# Antibody Fv substitutions against a bacterial NIPSNAP domain-containing protein

Target: MITYIELWKAKSTWNDLSKEERENYTNGLGPAIQKLLDNGVQIISWGANDTATVKKVGYDYFAVWSFPSEDAAREFEKMVESVGWHNYFDQVNASGMTTSPQEVIGQMIQAEALAV

Starting Fv, numbered sequentially along each chain: VH: EVQLVESGAEVKKPGASVKVSCKASGYTFTLYIMHWVRQAPGQRLEWMGWIIVFAGKTKYSQKFQDRVTITRDTSASTAYMELSSLRSEDTAIYYCARDNYIVLSASEEGLNLQIAYWGQGTLVTVSS VL: QSALTQPASVSGSPGQSITISCTGTSSDIGGHNDVSWFQQHPGKAPKLMLYDVSERPSGVSSRFSGSKSGNTASLTISGLQAEDEADYYCSSGTDGATVVFGGGTKLTVL

Backbone model:
């Protein structure tokens, strides 16, 4: 299982579209999303980033996904490119193997022991 | 797995109303459109309308628009179809059916409708 | 007329191919690619066999294929089998974001 986080912000190319054009683009994403869900991808959450959040990122929206494999995540990235998403949105991603708090803390402790 | 389970058969008198329920499971209810389709005995399928579940926005067949109301309860993952002023020709099996198209806005523009998963059907009999 | 036009019946022998037509207008089949085909056995709910003119859902045999030309969509069933005997309906999206069904075709396998 791969946890995948998207963070994005609209470009002027998005803001300059009409409301109707933005609606048409977003409804056009449905087939791509259905294909992901059919292949075992899960939507964990989507939302708008709260402006009051301490140490907030410089992006307006987030999505969290679960992928059954790294190959699924790479196919997802190809699909995002193919639908022209990056023409409209500036985006950064974070992703990796879903583990546990104990695994993550253990890695942090080991990195401290190896710090130069 | 996608499952749609409809309420039980109804017997109604002319002039009454009927409300059929459709309980959805096995998928995210609010991502999709739900259709209602009926079939009178020995007759063709008739599309009655759809609902964009997350928004509660509906579209109805011109034939039924004055008598049909489609609603949903998102907390119960249940869609409803109510048909008023019933007549004998309204005797039919009423199906709910989920579209495969994921709807991310309430816009009707660019919808690509694919009626994919069907309930078992609800027989409504209208007799005097 | 709001219904799509299908032949009332077609028949074929096991192993043959048959084609069922579905004719509409520029406001439905002619202008839209959300054209579907449904199989319905007696006493059962319809089953989606094709969508988007020619796409097969998972689990539907490759013996079922679809096409569209102008205002007419076609369902072709190759290698007919006894279990293919059923009613077949087409549907299309419309300019008004509604759905219209065809009148249905009874397929008999002899």

The structures and binding effects described here were predicted, not measured, and are presumably reasonable guesses.

## Mutant 1

VH Ile102 to Tyr and Val103 to Ser had a negative predicted effect relative to the template, the best design so far. Ile102, in CDR-H3, had rested against the target's helical Gly30, Ile33 and Gln34, while Val103 lacked stable contacts. The mutant could not be placed reliably; tyrosine may have fitted this surface poorly.

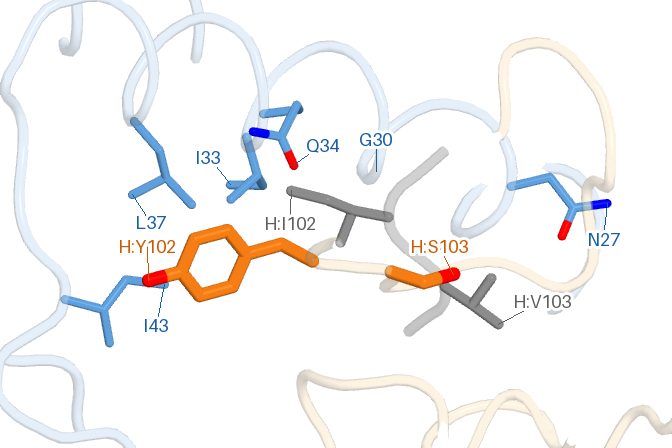
VH Ile102 to Tyr and Val103 to Ser with target Gly30, Ile33 and Gln34 (old side chains gray, new orange, target blue). Throughout, dashed lines are the polar contacts of just the one model drawn; the discussion ignores those that don't recur across predictions.

## Mutant 2

With VH Ile102 to Lys and Val103 to Thr, the predicted effect was again negative. The binding position was uncertain, possibly because a charged side chain was ill suited to the nonpolar patch at target Gly30 and Ile33.

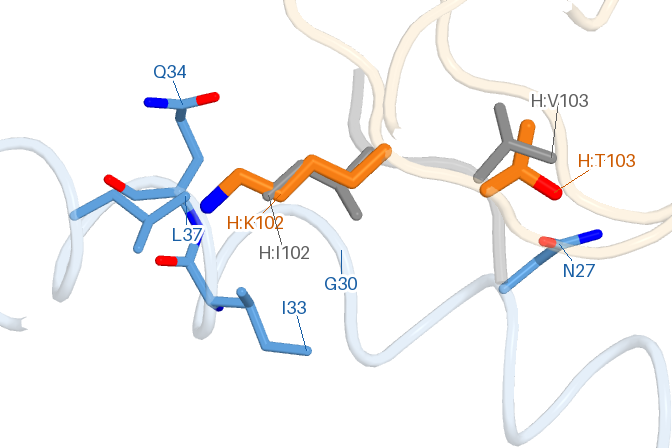
VH Ile102 to Lys and Val103 to Thr, overlaid on the template's pose, with target Gly30 and Ile33.

## Mutant 3

VH Tyr101 to Ser and Glu108 to Asp gave a strongly positive predicted effect and became the template. Tyr101 had only grazed target Asn27, whereas Ser101 lay against Pro31 and Gln34; Asp108 newly brushed Asn27. VH Ile102 exchanged packing for a backbone hydrogen bond with target Gln34, VH Ser107 bonded to target Glu23, and the VH Glu109 backbone to target Asn27. The loop apparently settled better, although neither substitution was tested alone.

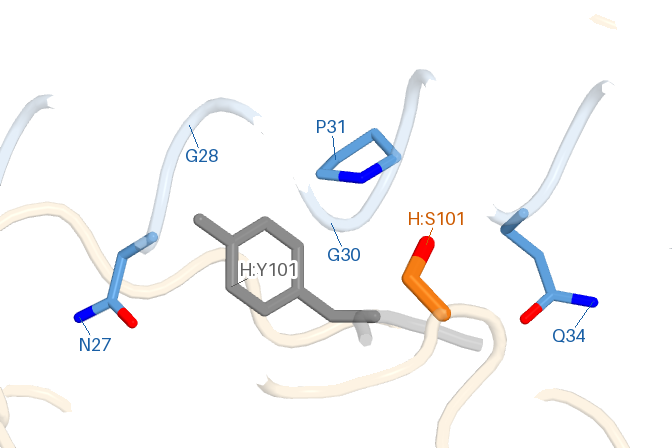
VH Tyr101 to Ser with target Asn27, Pro31 and Gln34.

## Mutant 4

For VH Leu31 to Tyr and Glu109 to Asn, the predicted effect was positive, and both were retained. Glu109 had sat near the like-charged target Glu20. Neutral Asn109 hydrogen-bonded to that residue's backbone and kept contacts with target Asn24 and Asn27, plausibly relieving repulsion. In CDR-H1, Tyr31 skimmed target Ile43, which Leu31 no longer steadily reached.

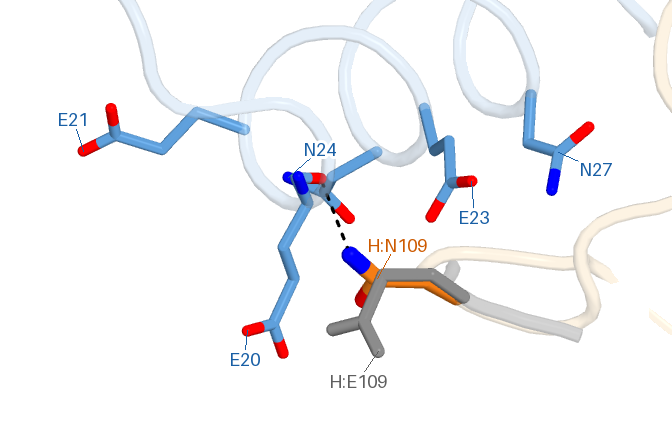
VH Glu109 to Asn with target Glu20, Asn24 and Asn27.

## Mutant 5

VH Ser101 to Arg and Leu111 to Ile produced a negative predicted effect. Arg101 kept target Pro31 but lost Gln34, and Ile111 no longer brushed Asn27. VH Ser107 switched its hydrogen bond from target Glu23 to Asn27, and VH Asn109 lost its bonds to target Glu20 and Asn27, suggesting a displaced loop.

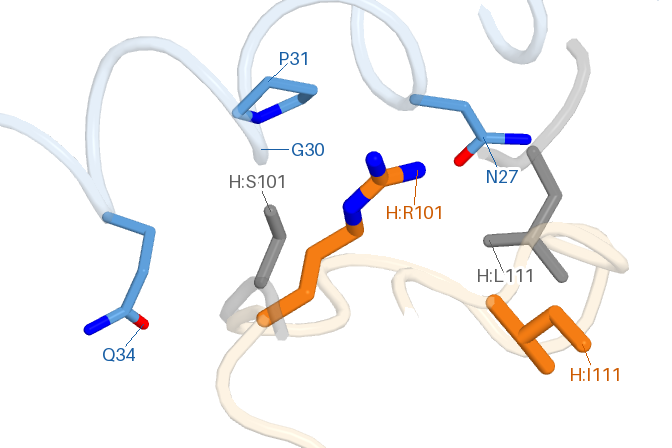
VH Ser101 to Arg and Leu111 to Ile with target Asn27, Pro31 and Gln34.

## Mutant 6

The predicted effect of VH Arg98 to Ile, Ser107 to Gly and Gly110 to Arg was negative. Gly107 lacked serine's hydrogen bonds to target Glu23 and Asn27, Arg110 lost the backbone bond to Asn24, and Ile98 lost a marginal contact with Gln34. Removing these polar anchors probably loosened the loop.

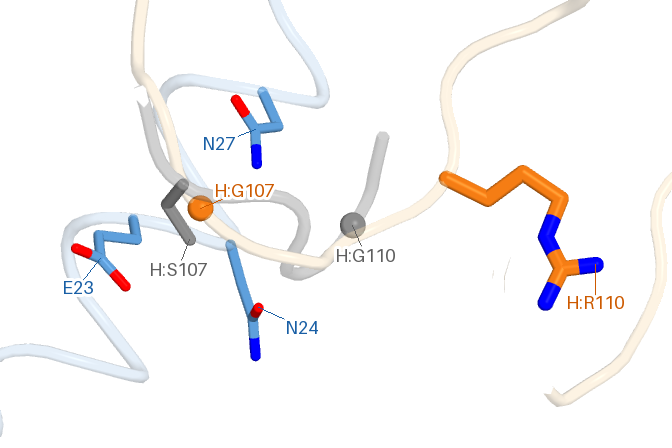
VH Ser107 to Gly and Gly110 to Arg with target Glu23, Asn24 and Asn27.

## Mutant 7

VH Ser101 to Tyr and Leu111 to Ile were predicted to be neutral, and the template was unchanged. Tyr101 preserved packing against target Pro31 and Gln34, and Ile111 still brushed Asn27. Position 101 therefore appeared to tolerate bulk, and arginine was the likelier liability in mutant 5, which shared Ile111.

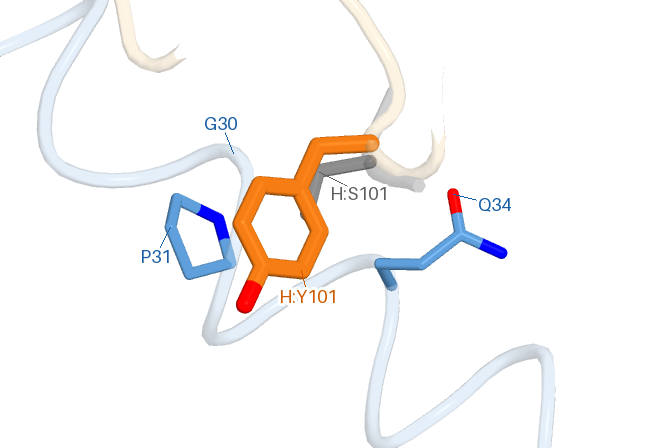
VH Ser101 to Tyr with target Pro31 and Gln34.

## Mutant 8

Combining VH Tyr31 to Ile with VL Glu55 to Val had a negative predicted effect. Their faint contacts, with target Ile43 and Lys35 respectively, disappeared, as did VH Ser101 packing against target Pro31. Loss of a weak charge attraction to Lys35 may have contributed.

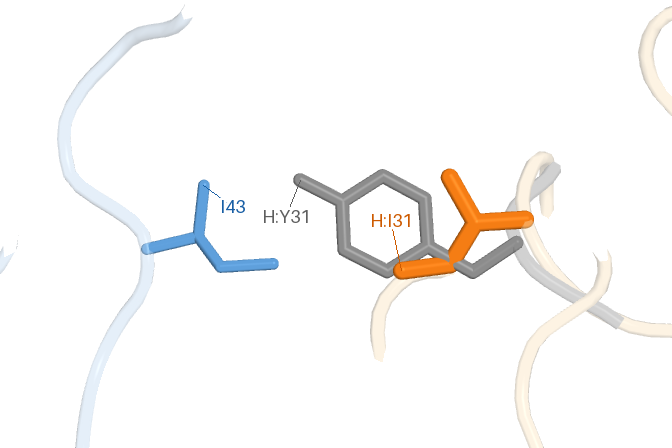
VH Tyr31 to Ile with target Ile43.

## Mutant 9

For VH Tyr32 to His, Asp108 to Asn and Leu111 to Met, the predicted effect was strongly negative. Tyr32 had both hydrogen-bonded to and rested against target Gln34, which the shorter histidine scarcely reached, a likely cause. Positions 108 and 111 still grazed target Asn27, but VH Asn109 lost its bond to target Glu20.

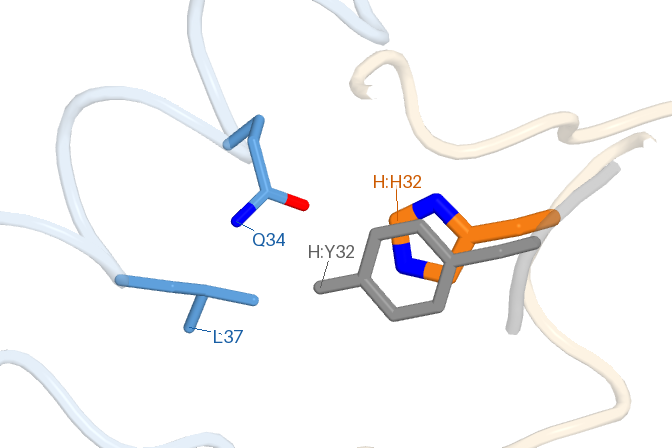
VH Tyr32 to His with target Gln34 and Leu37.

## Mutant 10

VH Leu104 to Glu and Leu111 to Ala yielded a large negative predicted effect. No dependable binding position emerged. Leu104 had nestled against target Leu29 and Ile33, where burying a carboxylate would presumably be costly; Leu111 had only skimmed target Asn27.

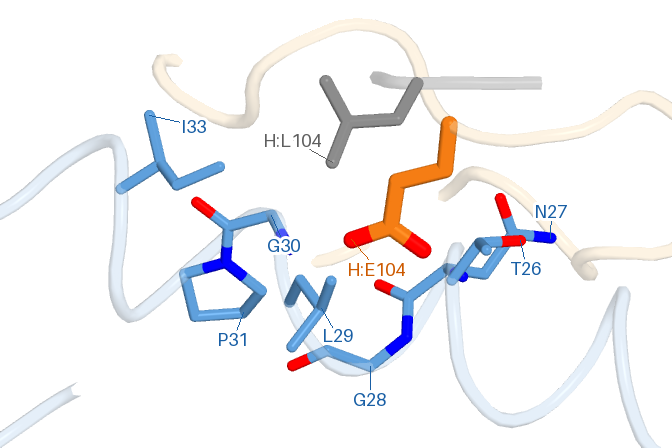
VH Leu104 to Glu, overlaid on the template's pose, with target Leu29 and Ile33.

## Mutant 11

With VH Thr28 to Arg, Ser105 to Gly and Asn109 to Thr, the predicted effect was strongly negative. Gly105 lost serine's hydrogen bond to target Asn27, Thr109 lost the bond to the Glu20 backbone, and VH Ser101 left target Pro31. A new bond from Arg28 to the target Ile44 backbone apparently failed to compensate.

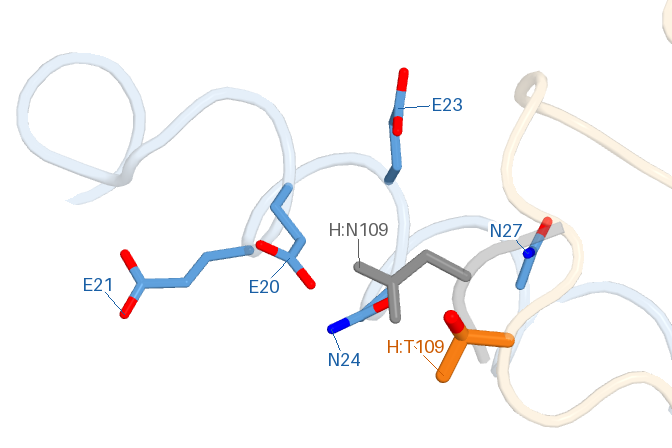
VH Asn109 to Thr with target Glu20, Asn24 and Asn27.

## Mutant 12

VH Gly110 to Asn, VL Gly31 to Lys and VL Gly96 to Asp had a positive predicted effect and entered the template. Gly110 had bonded to target Asn24 through its own backbone; Asn110 bonded to the Asn24 backbone and added packing, perhaps outweighing the lost bond between VH Asn109 and target Glu20. Neither VL position made stable target contacts, leaving their contribution unexplained.

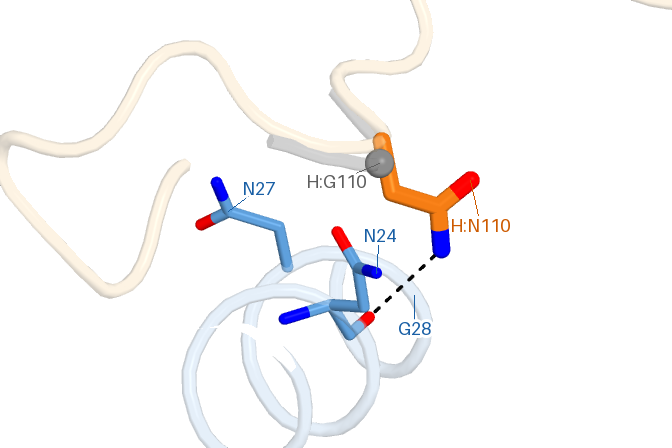
VH Gly110 to Asn with target Asn24 and Asn27.

## Mutant 13

The predicted effect of VH Ile102 to Arg and Leu104 to His was strongly negative. Both aliphatic residues covering target Leu29, Gly30 and Ile33 became polar, and the complex could not be modelled reliably, consistent with a need for hydrophobic contact there.

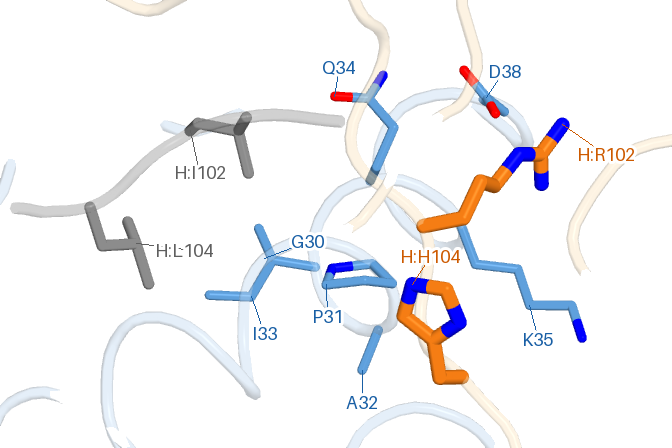
VH Ile102 to Arg and Leu104 to His, overlaid on the template's pose, with target Gly30, Ile33 and Gln34.

## Mutant 14

VH Tyr31 to Met, Asn100 to Ala and Ile102 to Pro gave a negative predicted effect. Met31 engaged target Ile43 more fully, and position 100 still grazed Gln34. Pro102 lay against target Gly30, Ile33 and Gln34 but lost the backbone bond to Gln34, possibly because proline constrains the backbone and has no amide hydrogen.

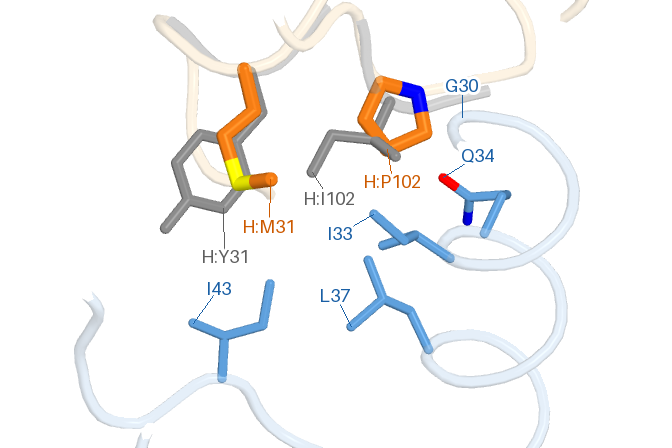
VH Ile102 to Pro and Tyr31 to Met with target Ile33, Gln34 and Ile43.

## Mutant 15

For VH Arg98 to Lys and Ser107 to Asp, the predicted effect was large and negative. Asp107 replaced a hydrogen bond to target Glu23 with a like-charge encounter, which probably disturbed its neighbours: VH Asn109 lost a bond to target Glu23, and VH Asn110 its bond to target Asn24. Lys98 no longer brushed target Gln34.

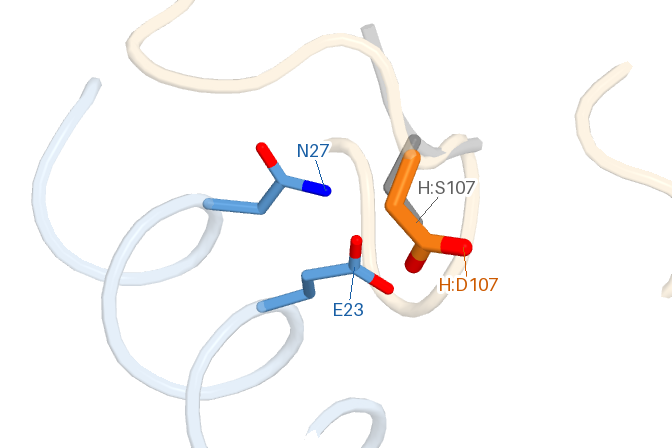
VH Ser107 to Asp with target Glu23 and Asn27.

## Mutant 16

VH Tyr31 to Asp, Tyr32 to Ala and Ser107 to Tyr had a strongly negative predicted effect. The binding position was unresolved. The substitutions removed side chains that had hydrogen-bonded to target Gln34 and Glu23 and skimmed Ile43, probably weakening both ends of the interface.

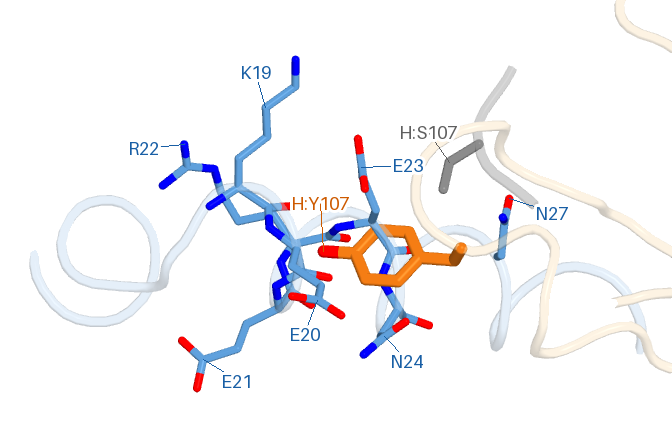
VH Ser107 to Tyr, overlaid on the template's pose, with target Glu23, Asn24 and Asn27.

## Final design and target preferences

Mutant 12 was the best overall, with a confidently modelled interface and a strongly positive predicted effect relative to the start. It carried VH Tyr31, Ser101, Asp108, Asn109 and Asn110, and VL Lys31 and Asp96.

Final Fv: VH: EVQLVESGAEVKKPGASVKVSCKASGYTFTYYIMHWVRQAPGQRLEWMGWIIVFAGKTKYSQKFQDRVTITRDTSASTAYMELSSLRSEDTAIYYCARDNSIVLSASDNNLNLQIAYWGQGTLVTVSS VL: QSALTQPASVSGSPGQSITISCTGTSSDIGKHNDVSWFQQHPGKAPKLMLYDVSERPSGVSSRFSGSKSGNTASLTISGLQAEDEADYYCSSGTDDATVVFGGGTKLTVL

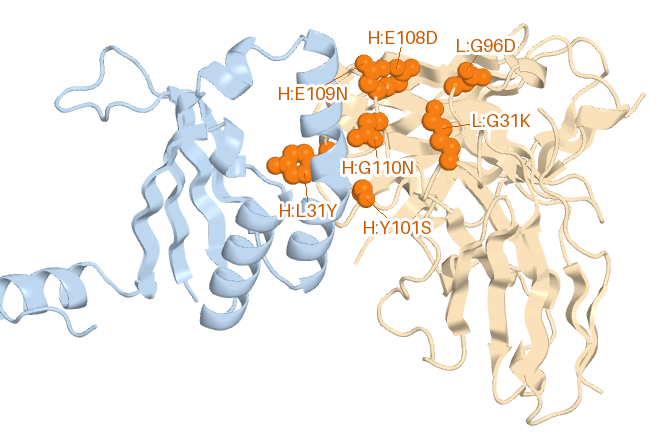
The final complex, with the target pale blue, the Fv pale orange and substituted side chains as orange spheres.

The predictions favored a CDR-H3 that matched the target's helical surface from Glu20 to Gln34. Its nonpolar patch (Leu29, Gly30, Ile33) suited aliphatic VH Ile102 and Leu104, while its polar stretch (Glu23, Asn24, Asn27) suited small, neutral hydrogen-bonding residues: VH Ser105, Ser107, Asn109 and Asn110. Target Gln34 was held by VH Tyr32 and the VH Ile102 backbone. Beside target Pro31, VH 101 accepted serine or tyrosine.

The predictions disfavored acidic residues facing target Glu20 or Glu23, polar or charged residues at VH 102 and 104, proline at VH 102, arginine at VH 101, and loss of the hydrogen-bonding side chains at VH 32, 105 and 107. Because every mutant combined substitutions, these individual preferences remained inferences.